The target was a CarD-like/TRCF RNAP-interacting domain-containing protein from Eubacteriales, possibly one domain of a longer chain.

Target sequence: MLKINDIVLYEAEGVCKIKDITKENFGEGIMEYYVLQPIYKDSLMIFVHTGNDHLISKMRRVLSREEIEKIILTMPEEELLSIEDESEREIKYQEIINSGDRRAVVKLIKTIYLRQKNRKEQKKKPYVIDERFLKEAEKLLYDEFALVLNVKPNQVLPLIIKQIEYSKKEKGQCMQPAII

Starting binder, 71 residues: MTEREREIVREAAEYFRELRAELERSGERNGPQKVRFTDPENDASIQVPVSRDGDDLELRLEINYHPRRRR

The two are predicted to dock like this:
Amino acid sequence: MLKINDIVLYEAEGVCKIKDITKENFGEGIMEYYVLQPIYKDSLMIFVHTGNDHLISKMRRVLSREEIEKIILTMPEEELLSIEDESEREIKYQEIINSGDRRAVVKLIKTIYLRQKNRKEQKKKPYVIDERFLKEAEKLLYDEFALVLNVKPNQVLPLIIKQIEYSKKEKGQCMQPAII
Amino acid sequence: MTEREREIVREAAEYFRELRAELERSGERNGPQKVRFTDPENDASIQVPVSRDGDDLELRLEINYHPRRRR
């Protein structure tokens, strides 16, 4: 049972706060709803029936600082997505965004970065789909990181880079730019 | 929620009840994807995903505040 002010990760909306628990009649009689509000989009309210186990199952706990730091340090080693059928690329991207699987979101971000780099080296414009989903994936992931690490969302990427660079120095590895 | 937000939610709930009643009478399984409520100080929109398989509906209400244009 969630309480007011609890934080959850909810599909593509990312980290949301339980703004309220309220009773309302949306056509099936008076029922009780969680009111989810994205932390960084306070104009949106999402009403989820407290007895709807299907929708509630899509809510994920927010990661701990330690879990986030581990994800950051393993980002350079994370595998790329393998998409065999290009016609399914957009569907696969959306499934990952909705999944609650943060490592899959990292894979998505890295895959798009590489595709954009290769396009730029070929002097071609980025794919529109890649630009859209990169923005969405970064917002989803970095909003959670910002919340847990207690920094502004625009400070997350610089912090990731610094943390990866520090880890490489500590292990005596050559410095390479970390691309997320 | 604020008192103004509760008022908007109540208006949205009334609209949603009317929409569902009309869908039941007509047999239509799809409703509008988005409905826009407008007032002098803000807009509200409701996304009404209608499940064909009997899934419970998720109601999304977006309230957009418009800043005053003059002082």
């Amino acid at each position: 049972m969630l309480k007011i002010n609890d934080i959850v990760l909810y599909e593509a909306e990312g980290v949301c706060k339980i703004k309220d628990i309220t009773k309302e009649n949306f056509g099936e009689g008076i029922m009780e709803y969680y009111v989810l509000q994205p932390i960084y989009k306070d104009s949106l309210m999402i009403f989820v029936h407290t007895g709807n186990d299907h929708l509630i199952s899509k809510m994920r706990r927010v990661l701990s600082r330690e879990e986030i730091e581990k994800i950051i340090l393993t980002m350079p080693e994370e595998e790329l997505l393998s998409i065999e059928d290009e016609s399914e690329r957009e569907i696969k991207y959306q499934e990952i965004i909705n999944s609650g699987d943060r490592r899959a979101v990292v894979k998505l971000i890295k895959t798009i970065y590489l595709r954009q780099k290769n396009r730029k080296e070929q002097k071609k414009k980025p794919y529109v789909i890649d630009e859209r989903f990169l923005k969405e994936a970064e917002k989803l992931l970095y909003d959670e990181f910002a919340l847990v690490l207690n920094v502004k969302p625009n400070q997350v990427l610089p912090l990731i880079i610094k943390q990866i660079e520090y880890s490489k120095k500590e292990k005596g590895q050559c410095m390479q730019p970390a691309i997320i | 929620m604020t008192e103004r937000e509760r008022e908007i939610v109540r208006e949205a709930a009334e609209y949603f009840r009317e929409l569902r009643a009309e869908l039941e009478r007509s047999g239509e399984r799809n409703g509008p994807q988005k409905v826009r409520f407008t007032d002098p100080e803000n807009d509200a929109s409701i996304q009404v995903p209608v499940s064909r398989d009997g899934d419970d509906l998720e109601l999304r209400l977006e309230i957009n505040y418009h800043p005053r244009r003059r002082r």

Every structure here, and every change in binding, came from a computer model judging predicted interfaces; nothing was measured.

## V35A

The first mutant carried V35A, in strand 1 of the binder, and its predicted binding stayed level with the start. Val35 had made no steady contact with the target, and neither did Ala35. The likely reason is simple: shortening a side chain that doesn't touch the target takes little away from the interface. The starting design remained the best design so far.

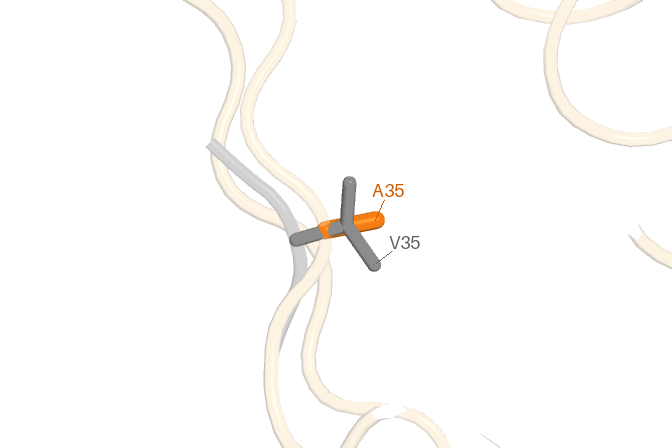
V35A, with the old side chain in gray and the new one in orange; no target residue is close enough to be drawn. The close-ups each come from a single predicted structure, whose polar contacts are dashed; the text goes by what most predictions agree on, which may be fewer bonds.

## D56E and E58L

The next mutant combined two changes in strand 3, D56E and E58L, and the modelled interaction was essentially unchanged. Asp56 had only brushed the target's Asn52 and Leu55. Glu58 had done more: it hydrogen-bonded to the target's Tyr10 and lay against Tyr10 and Ile46, though with the like charge of the target's Glu11 close by. Neither Glu56 nor Leu58 kept a steady contact. Elsewhere, the binder's Arg17 lost its salt bridge to the target's Glu24, and Arg60 lost its packing on Glu13. Relief from the repulsion near Glu11 may have offset some of what was lost. Neither change was carried forward.

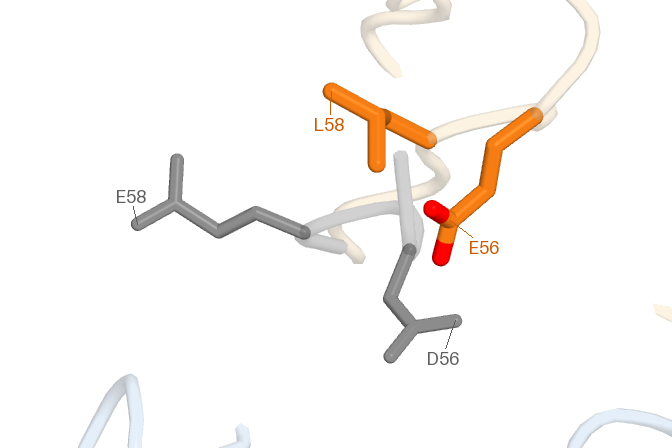
E58L and D56E, with the old binder laid onto the new pose; no target residue is close enough to be drawn.

## A13Y

Then came A13Y, in helix 1, and the mutant was predicted to bind far worse. Ala13 had sat against the target's Glu24 and Phe26, a small side chain in close quarters. With Tyr13, the model found no placement of the binder that it could trust, so there are no new contacts to read. The probable problem was size, since tyrosine is much bulkier than alanine. The starting design still led.

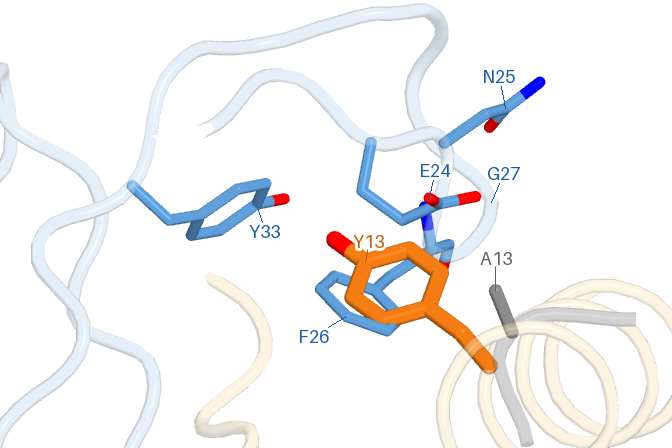
A13Y, with the variant laid onto the earlier design's pose, near the target's Glu24, Asn25, Phe26, Gly27 and Tyr33.

## E5Y and I63H

This mutant paired E5Y in helix 1 with I63H in strand 3, and the modelled interface deteriorated badly. Glu5 had formed a salt bridge with the target's Lys19, and tyrosine has no negative charge to replace it. Ile63 had packed on the target's Met45 while its backbone paired with that of Ser43; histidine is more polar and so less suited to a greasy neighbor. Either loss could have mattered. The model gave no trustworthy pose, and the two changes were never separated, so the blame can't be assigned. Both were dropped.

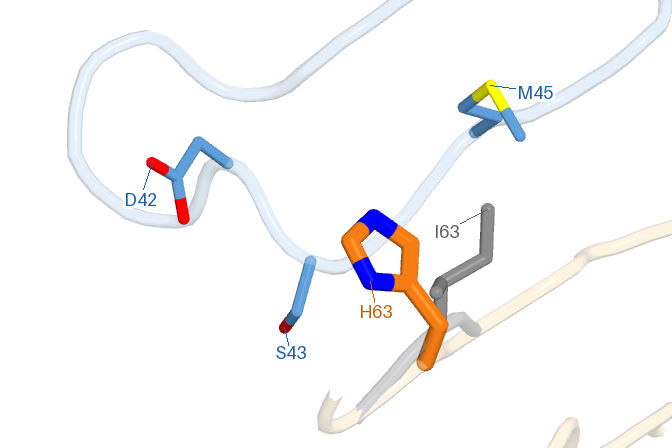
I63H, near the target's Asp42, Ser43 and Met45.

## R17H and E62H

Two charged residues became histidine in the next mutant, R17H in helix 1 and E62H in strand 3, and the result was a predicted loss. Arg17 had been busy: a salt bridge to the target's Glu24, a side-chain hydrogen bond to the backbone of Asn25, and packing along Asn25, Phe26 and Gly27. His17 kept only the packing on Gly27. Glu62 had bridged to the target's Lys41 and packed on Ser43; His62 gave up the bridge but hydrogen-bonded to Ser43 and also reached Leu44.

There were gains elsewhere, with the binder's Asp53 hydrogen-bonding to the target's His54 and Arg60 bridging to Glu11. They evidently didn't make up the difference. Histidine's shorter reach at position 17 is a plausible cause, but the pair came as a package. The best design so far was still the start.

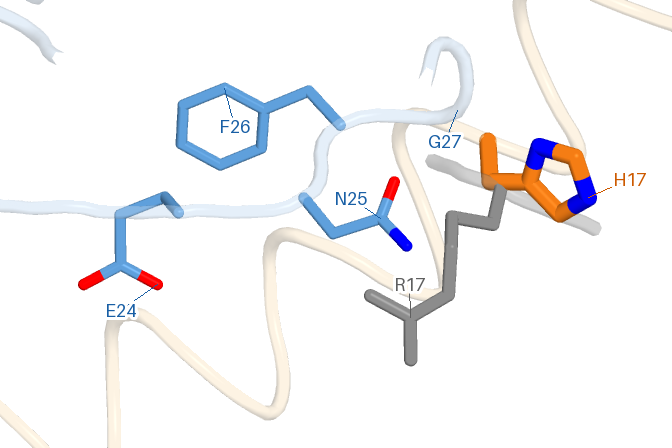
R17H, near the target's Glu24, Asn25, Phe26 and Gly27.

## D56S

D56S returned to strand 3 with a single change, and predicted binding held steady. Asp56 had made only glancing contact with the target's Asn52 and Leu55, and Ser56 still grazed Asn52. A position with so light a touch probably had little to lose. The aspartate stayed.

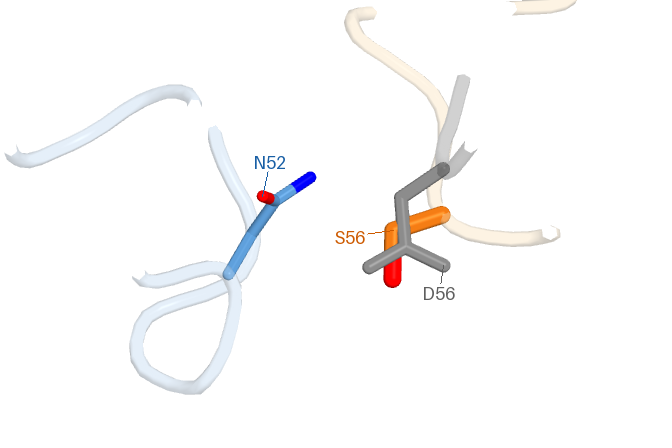
D56S, near the target's Asn52.

## F16A

Next was F16A, in helix 1, and here the modelled interface improved. Phe16 had packed on the target's Phe26, and the much smaller Ala16 still did. Around it, new contacts appeared: the side chain of the binder's Arg20 hydrogen-bonded to the backbone of Phe26, and the binder's Ile46 packed on that same phenylalanine. One reading is that the smaller side chain left room for its neighbors to approach Phe26. F16A was carried forward, and this mutant became the best design so far.

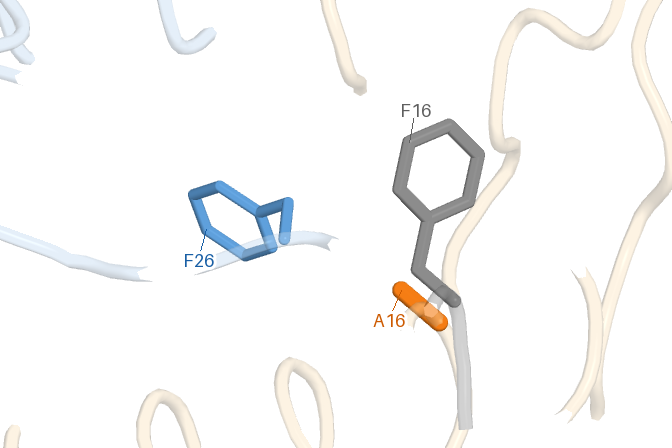
F16A, near the target's Phe26.

## L61G

On that new background, L61G in strand 3 brought a large predicted loss. Leu61 had packed on the target's Met45 and Phe47, while its backbone paired with that of Met45. Gly61 kept the backbone pairing but had no side chain to cover the two hydrophobic residues. The binder's Ala16 and Ile46 also came away from Phe26, although its Val48 moved onto it. The missing greasy side chain is the likeliest culprit, as the backbone bond alone was not enough. Leu61 stayed.

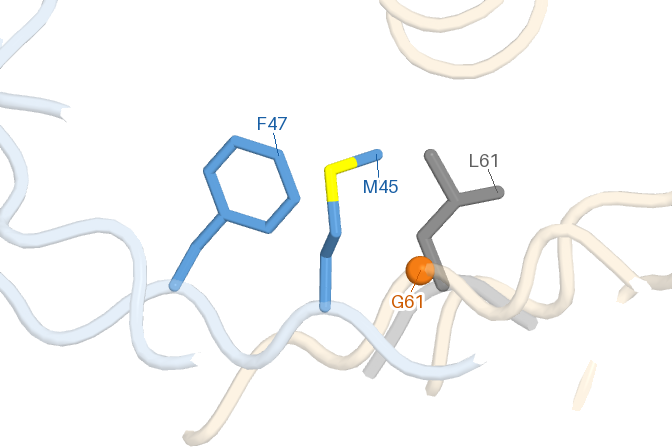
L61G, near the target's Met45 and Phe47.

## V9A and E58T

V9A in helix 1 and E58T in strand 3 were made together, and the mutant was predicted to bind much worse. Val9 had packed on the target's Glu24 and Phe47; Ala9 kept only Phe47. Glu58 had held Tyr10 by a hydrogen bond and packed on Tyr10 and Ile46, whereas Thr58 sat against Leu55 instead.

The damage spread along the helix side. Met1 lost Thr22, Ala13 lost Glu24, and Arg17 lost its salt bridge to Glu24. The smaller hydrophobic surface at position 9 may have contributed, but these contacts can't separate the two changes. The F16A design remained in front.

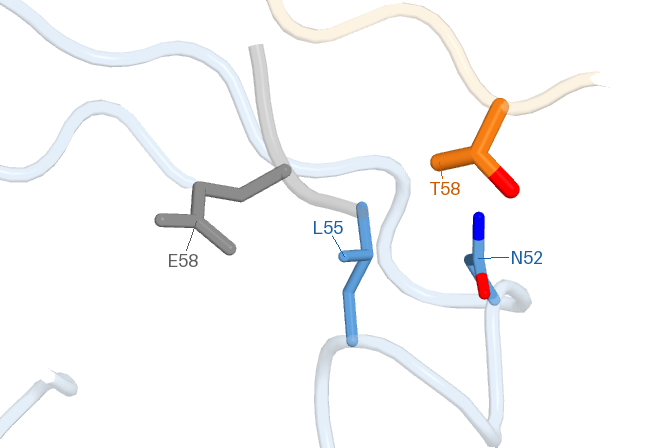
E58T, with the old binder laid onto the new pose, near the target's Asn52 and Leu55.

## E5P and E62W

The following mutant held E5P in helix 1 and E62W in strand 3, and its modelled interaction became far weaker. Glu5 had bridged to the target's Lys19, and Glu62 had bridged to Lys41 while packing on Ser43. Proline and tryptophan are both uncharged, so neither could restore its salt bridge. Whether that explains the size of the drop is unclear, because the model again produced no pose worth trusting. Neither change was kept.

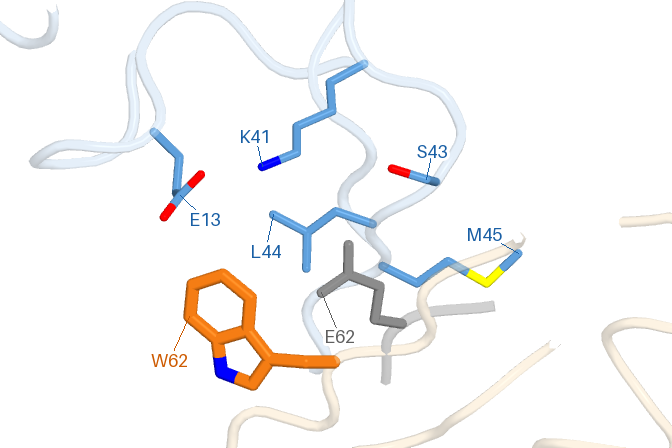
E62W, near the target's Glu13, Lys41, Ser43, Leu44 and Met45.

## V9I and D56N

V9I and D56N came next, in helix 1 and strand 3, and the prediction barely moved. Ile9 held Val9's contacts with the target's Glu24 and Phe47 and added Met45. Asn56 packed on His54, just as Asp56 had in this background. Against that, Met1 lost its backbone hydrogen bond to Asp20 and its packing on Thr22. Isoleucine is only slightly larger than valine and just as greasy, which fits a quiet result. The best design so far kept Val9 and Asp56.

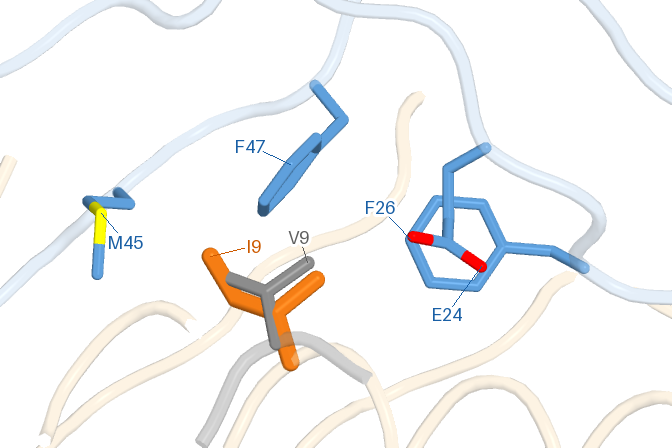
V9I, near the target's Glu24, Phe26, Met45 and Phe47.

## L57I and L59F

Two strand 3 changes, L57I and L59F, were then made on the F16A design, and the mutant showed a predicted gain. Leu57 had hardly met the target's Leu55, while Ile57 packed on Glu28. Leu59 had packed on Phe26 and Phe47. Phe59 kept Phe26, took up Tyr33 in place of Phe47, and held its backbone pairing with Phe47.

The gain came despite two losses: Arg20's hydrogen bond to the backbone of Phe26, and Ile63's packing on Met45. An aromatic ring at 59 suits a patch containing Phe26 and Tyr33, so it may have helped, though the pair was never split. Both changes were carried forward with F16A.

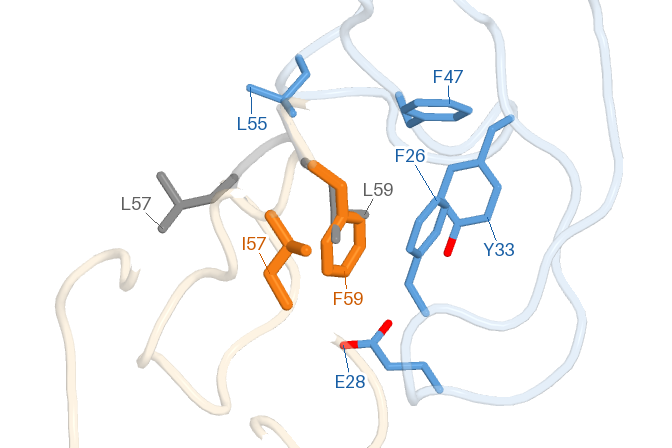
L59F and L57I, near the target's Phe26, Glu28, Tyr33, Phe47 and Leu55.

## M1W and R20N

M1W changed the loop at the start of the chain and R20N changed helix 1, and the modelled interface deteriorated severely. Met1 had packed on the target's Lys19, Asp20, Thr22 and Met45, with its backbone hydrogen-bonded to Asp20. Arg20 had packed on Gly27 and bridged to Glu28. Asparagine carries no positive charge for Glu28, and tryptophan is far bulkier than methionine. Either could have hurt, but no reliable pose emerged to show which did. The previous best stood.

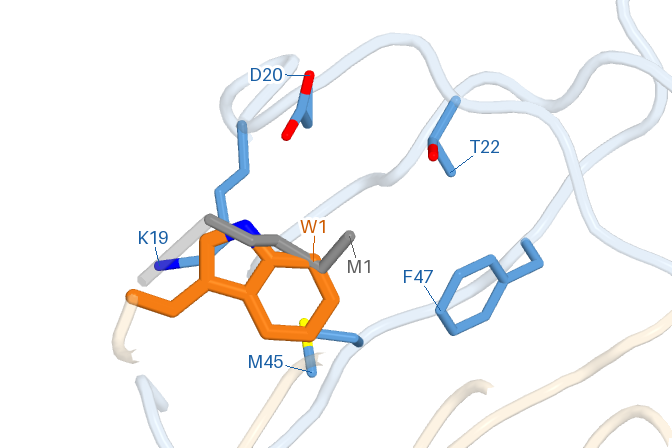
M1W, with the variant laid onto the earlier design's pose, near the target's Lys19, Asp20, Thr22, Met45 and Phe47.

## R6Q and I57L

With R6Q in helix 1 and I57L in strand 3, the mutant came out roughly even with the best design so far. Arg6 had bridged to the target's Asp20; Gln6, without the charge, found no steady partner. Leu57 packed on Glu28 as Ile57 had, a mild swap between side chains of similar size and greasiness. Arg20 also lost its packing on Gly27. The salt bridge at position 6 was apparently not decisive, unless the other change masked its loss. Arg6 and Ile57 remained.

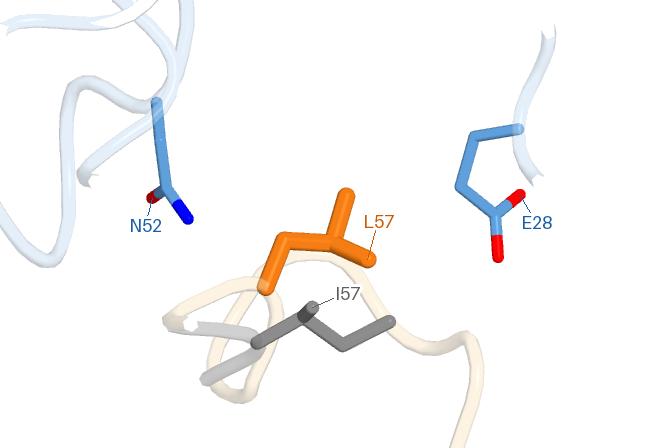
I57L, near the target's Glu28 and Asn52.

## Q33L

Q33L, a single change in strand 1, was predicted to bind better. Neither Gln33 nor Leu33 made any steady contact with the target, and the one recorded shift was a loss, Arg20's packing on Gly27. The contacts therefore don't explain the gain. An effect within the binder itself is possible, but nothing here shows one. Q33L joined F16A, L57I and L59F in the best design so far.

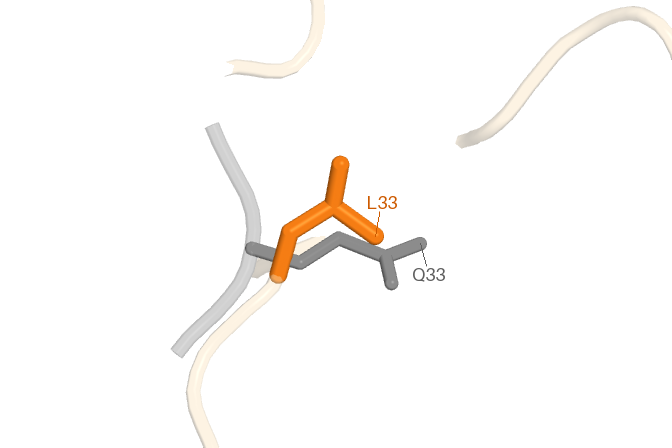
Q33L; no target residue is close enough to be drawn.

## E14P and P49V

A proline entered helix 1 through E14P and another left strand 2 through P49V, and together they made the modelled interaction stronger. None of the four side chains, old or new, touched the target steadily. The contacts shifted elsewhere: Arg20 packed on the target's Gly27 and Glu28, and Asp53 gained a salt bridge to Lys58. Arg17 lost its bridge to Glu24, and Asp55 left His54.

Proline often disturbs a helix, so its appearance in a favored mutant is a surprise that these contacts don't resolve. Nor can the credit be divided. Both changes were carried forward.

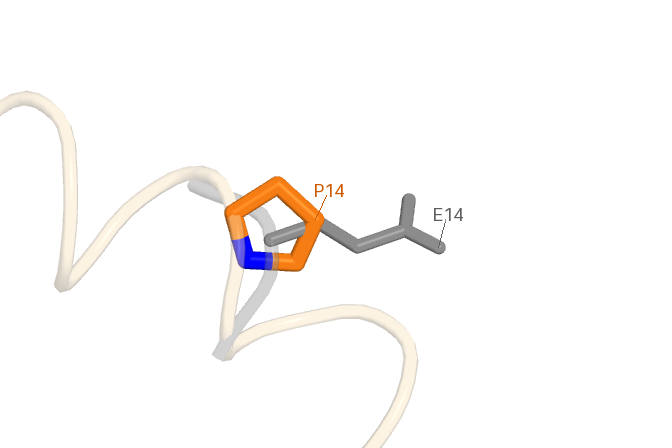
E14P; no target residue is close enough to be drawn.

## E62A

E62A, in strand 3, left predicted binding about where it was. Glu62 had bridged to the target's Lys41, hydrogen-bonded to Ser43 and packed on it. Ala62 merely skimmed Ser43 and Leu44. For all those lost contacts the model charged almost nothing, perhaps because a salt bridge at this spot adds little overall. Glu62 was retained.

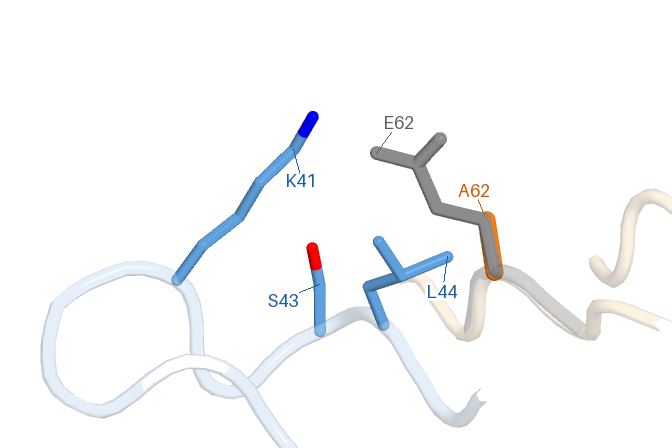
E62A, near the target's Lys41, Ser43 and Leu44.

## A16F

A16F put phenylalanine back in helix 1, now on the much-changed background, and the prediction was no different. Ala16 had packed on the target's Phe26, and Phe16 did too. The earlier advantage of alanine had vanished, which suggests that it depended on the surrounding residues. Ala16 stayed in place.

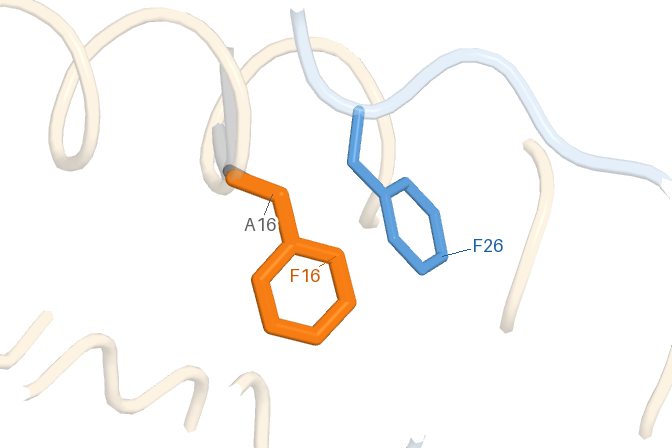
A16F, near the target's Phe26.

## The best design overall

The best design overall was the mutant that added E14P and P49V. It carried F16A, L57I, L59F, Q33L, E14P and P49V, and was predicted to bind far better than the start.

Final binder sequence: MTEREREIVREAAPYARELRAELERSGERNGPLKVRFTDPENDASIQVVVSRDGDDIEFRLEINYHPRRRR

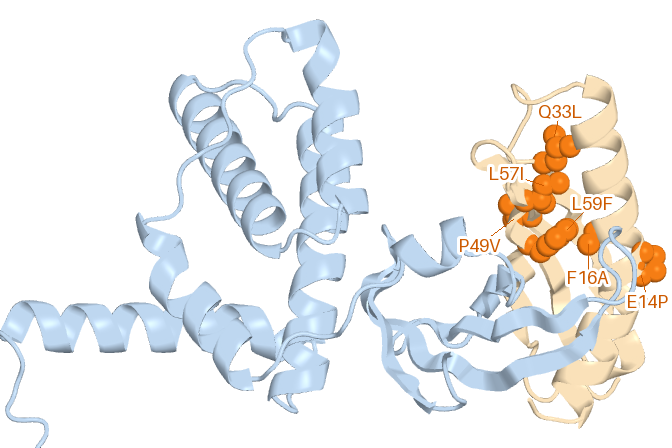
The whole final complex, with the target in pale blue, the binder in pale orange, and the side chains that differ from the start as orange spheres.

## What this target wants from a binder

The predictions favor a greasy strand 3 laid along the target's Met45 and Phe47. Leu61 has the clearest support: glycine there cost a great deal even with the backbone pairing intact. Phe59 fits beside Phe26 and Tyr33, though its gain was shared with L57I. Ile63 also belongs to this strand, but its only replacement was tested alongside another change.

On helix 1, the model favors a small residue at 13, where tyrosine did badly. Position 16 accepted alanine or phenylalanine once the rest had changed. At 9, valine and isoleucine both look suitable; alanine is doubtful, having been tried only with E58T.

Charge seems to matter unevenly. Keeping Arg17 and Arg20 near the target's Asn25 to Glu28, and Glu5 opposite Lys19, is the cautious choice, although every test of them was paired. Arg17's bridge to Glu24 looks expendable, since it was absent from the best design. So does Glu62's bridge to Lys41, and position 56 tolerated every residue tried.

What the predictions advise against is bulk at 13 and a bare glycine at 61. They also leave a caution: the gains from Q33L and from E14P with P49V arose away from the target, so contacts alone don't tell the whole story.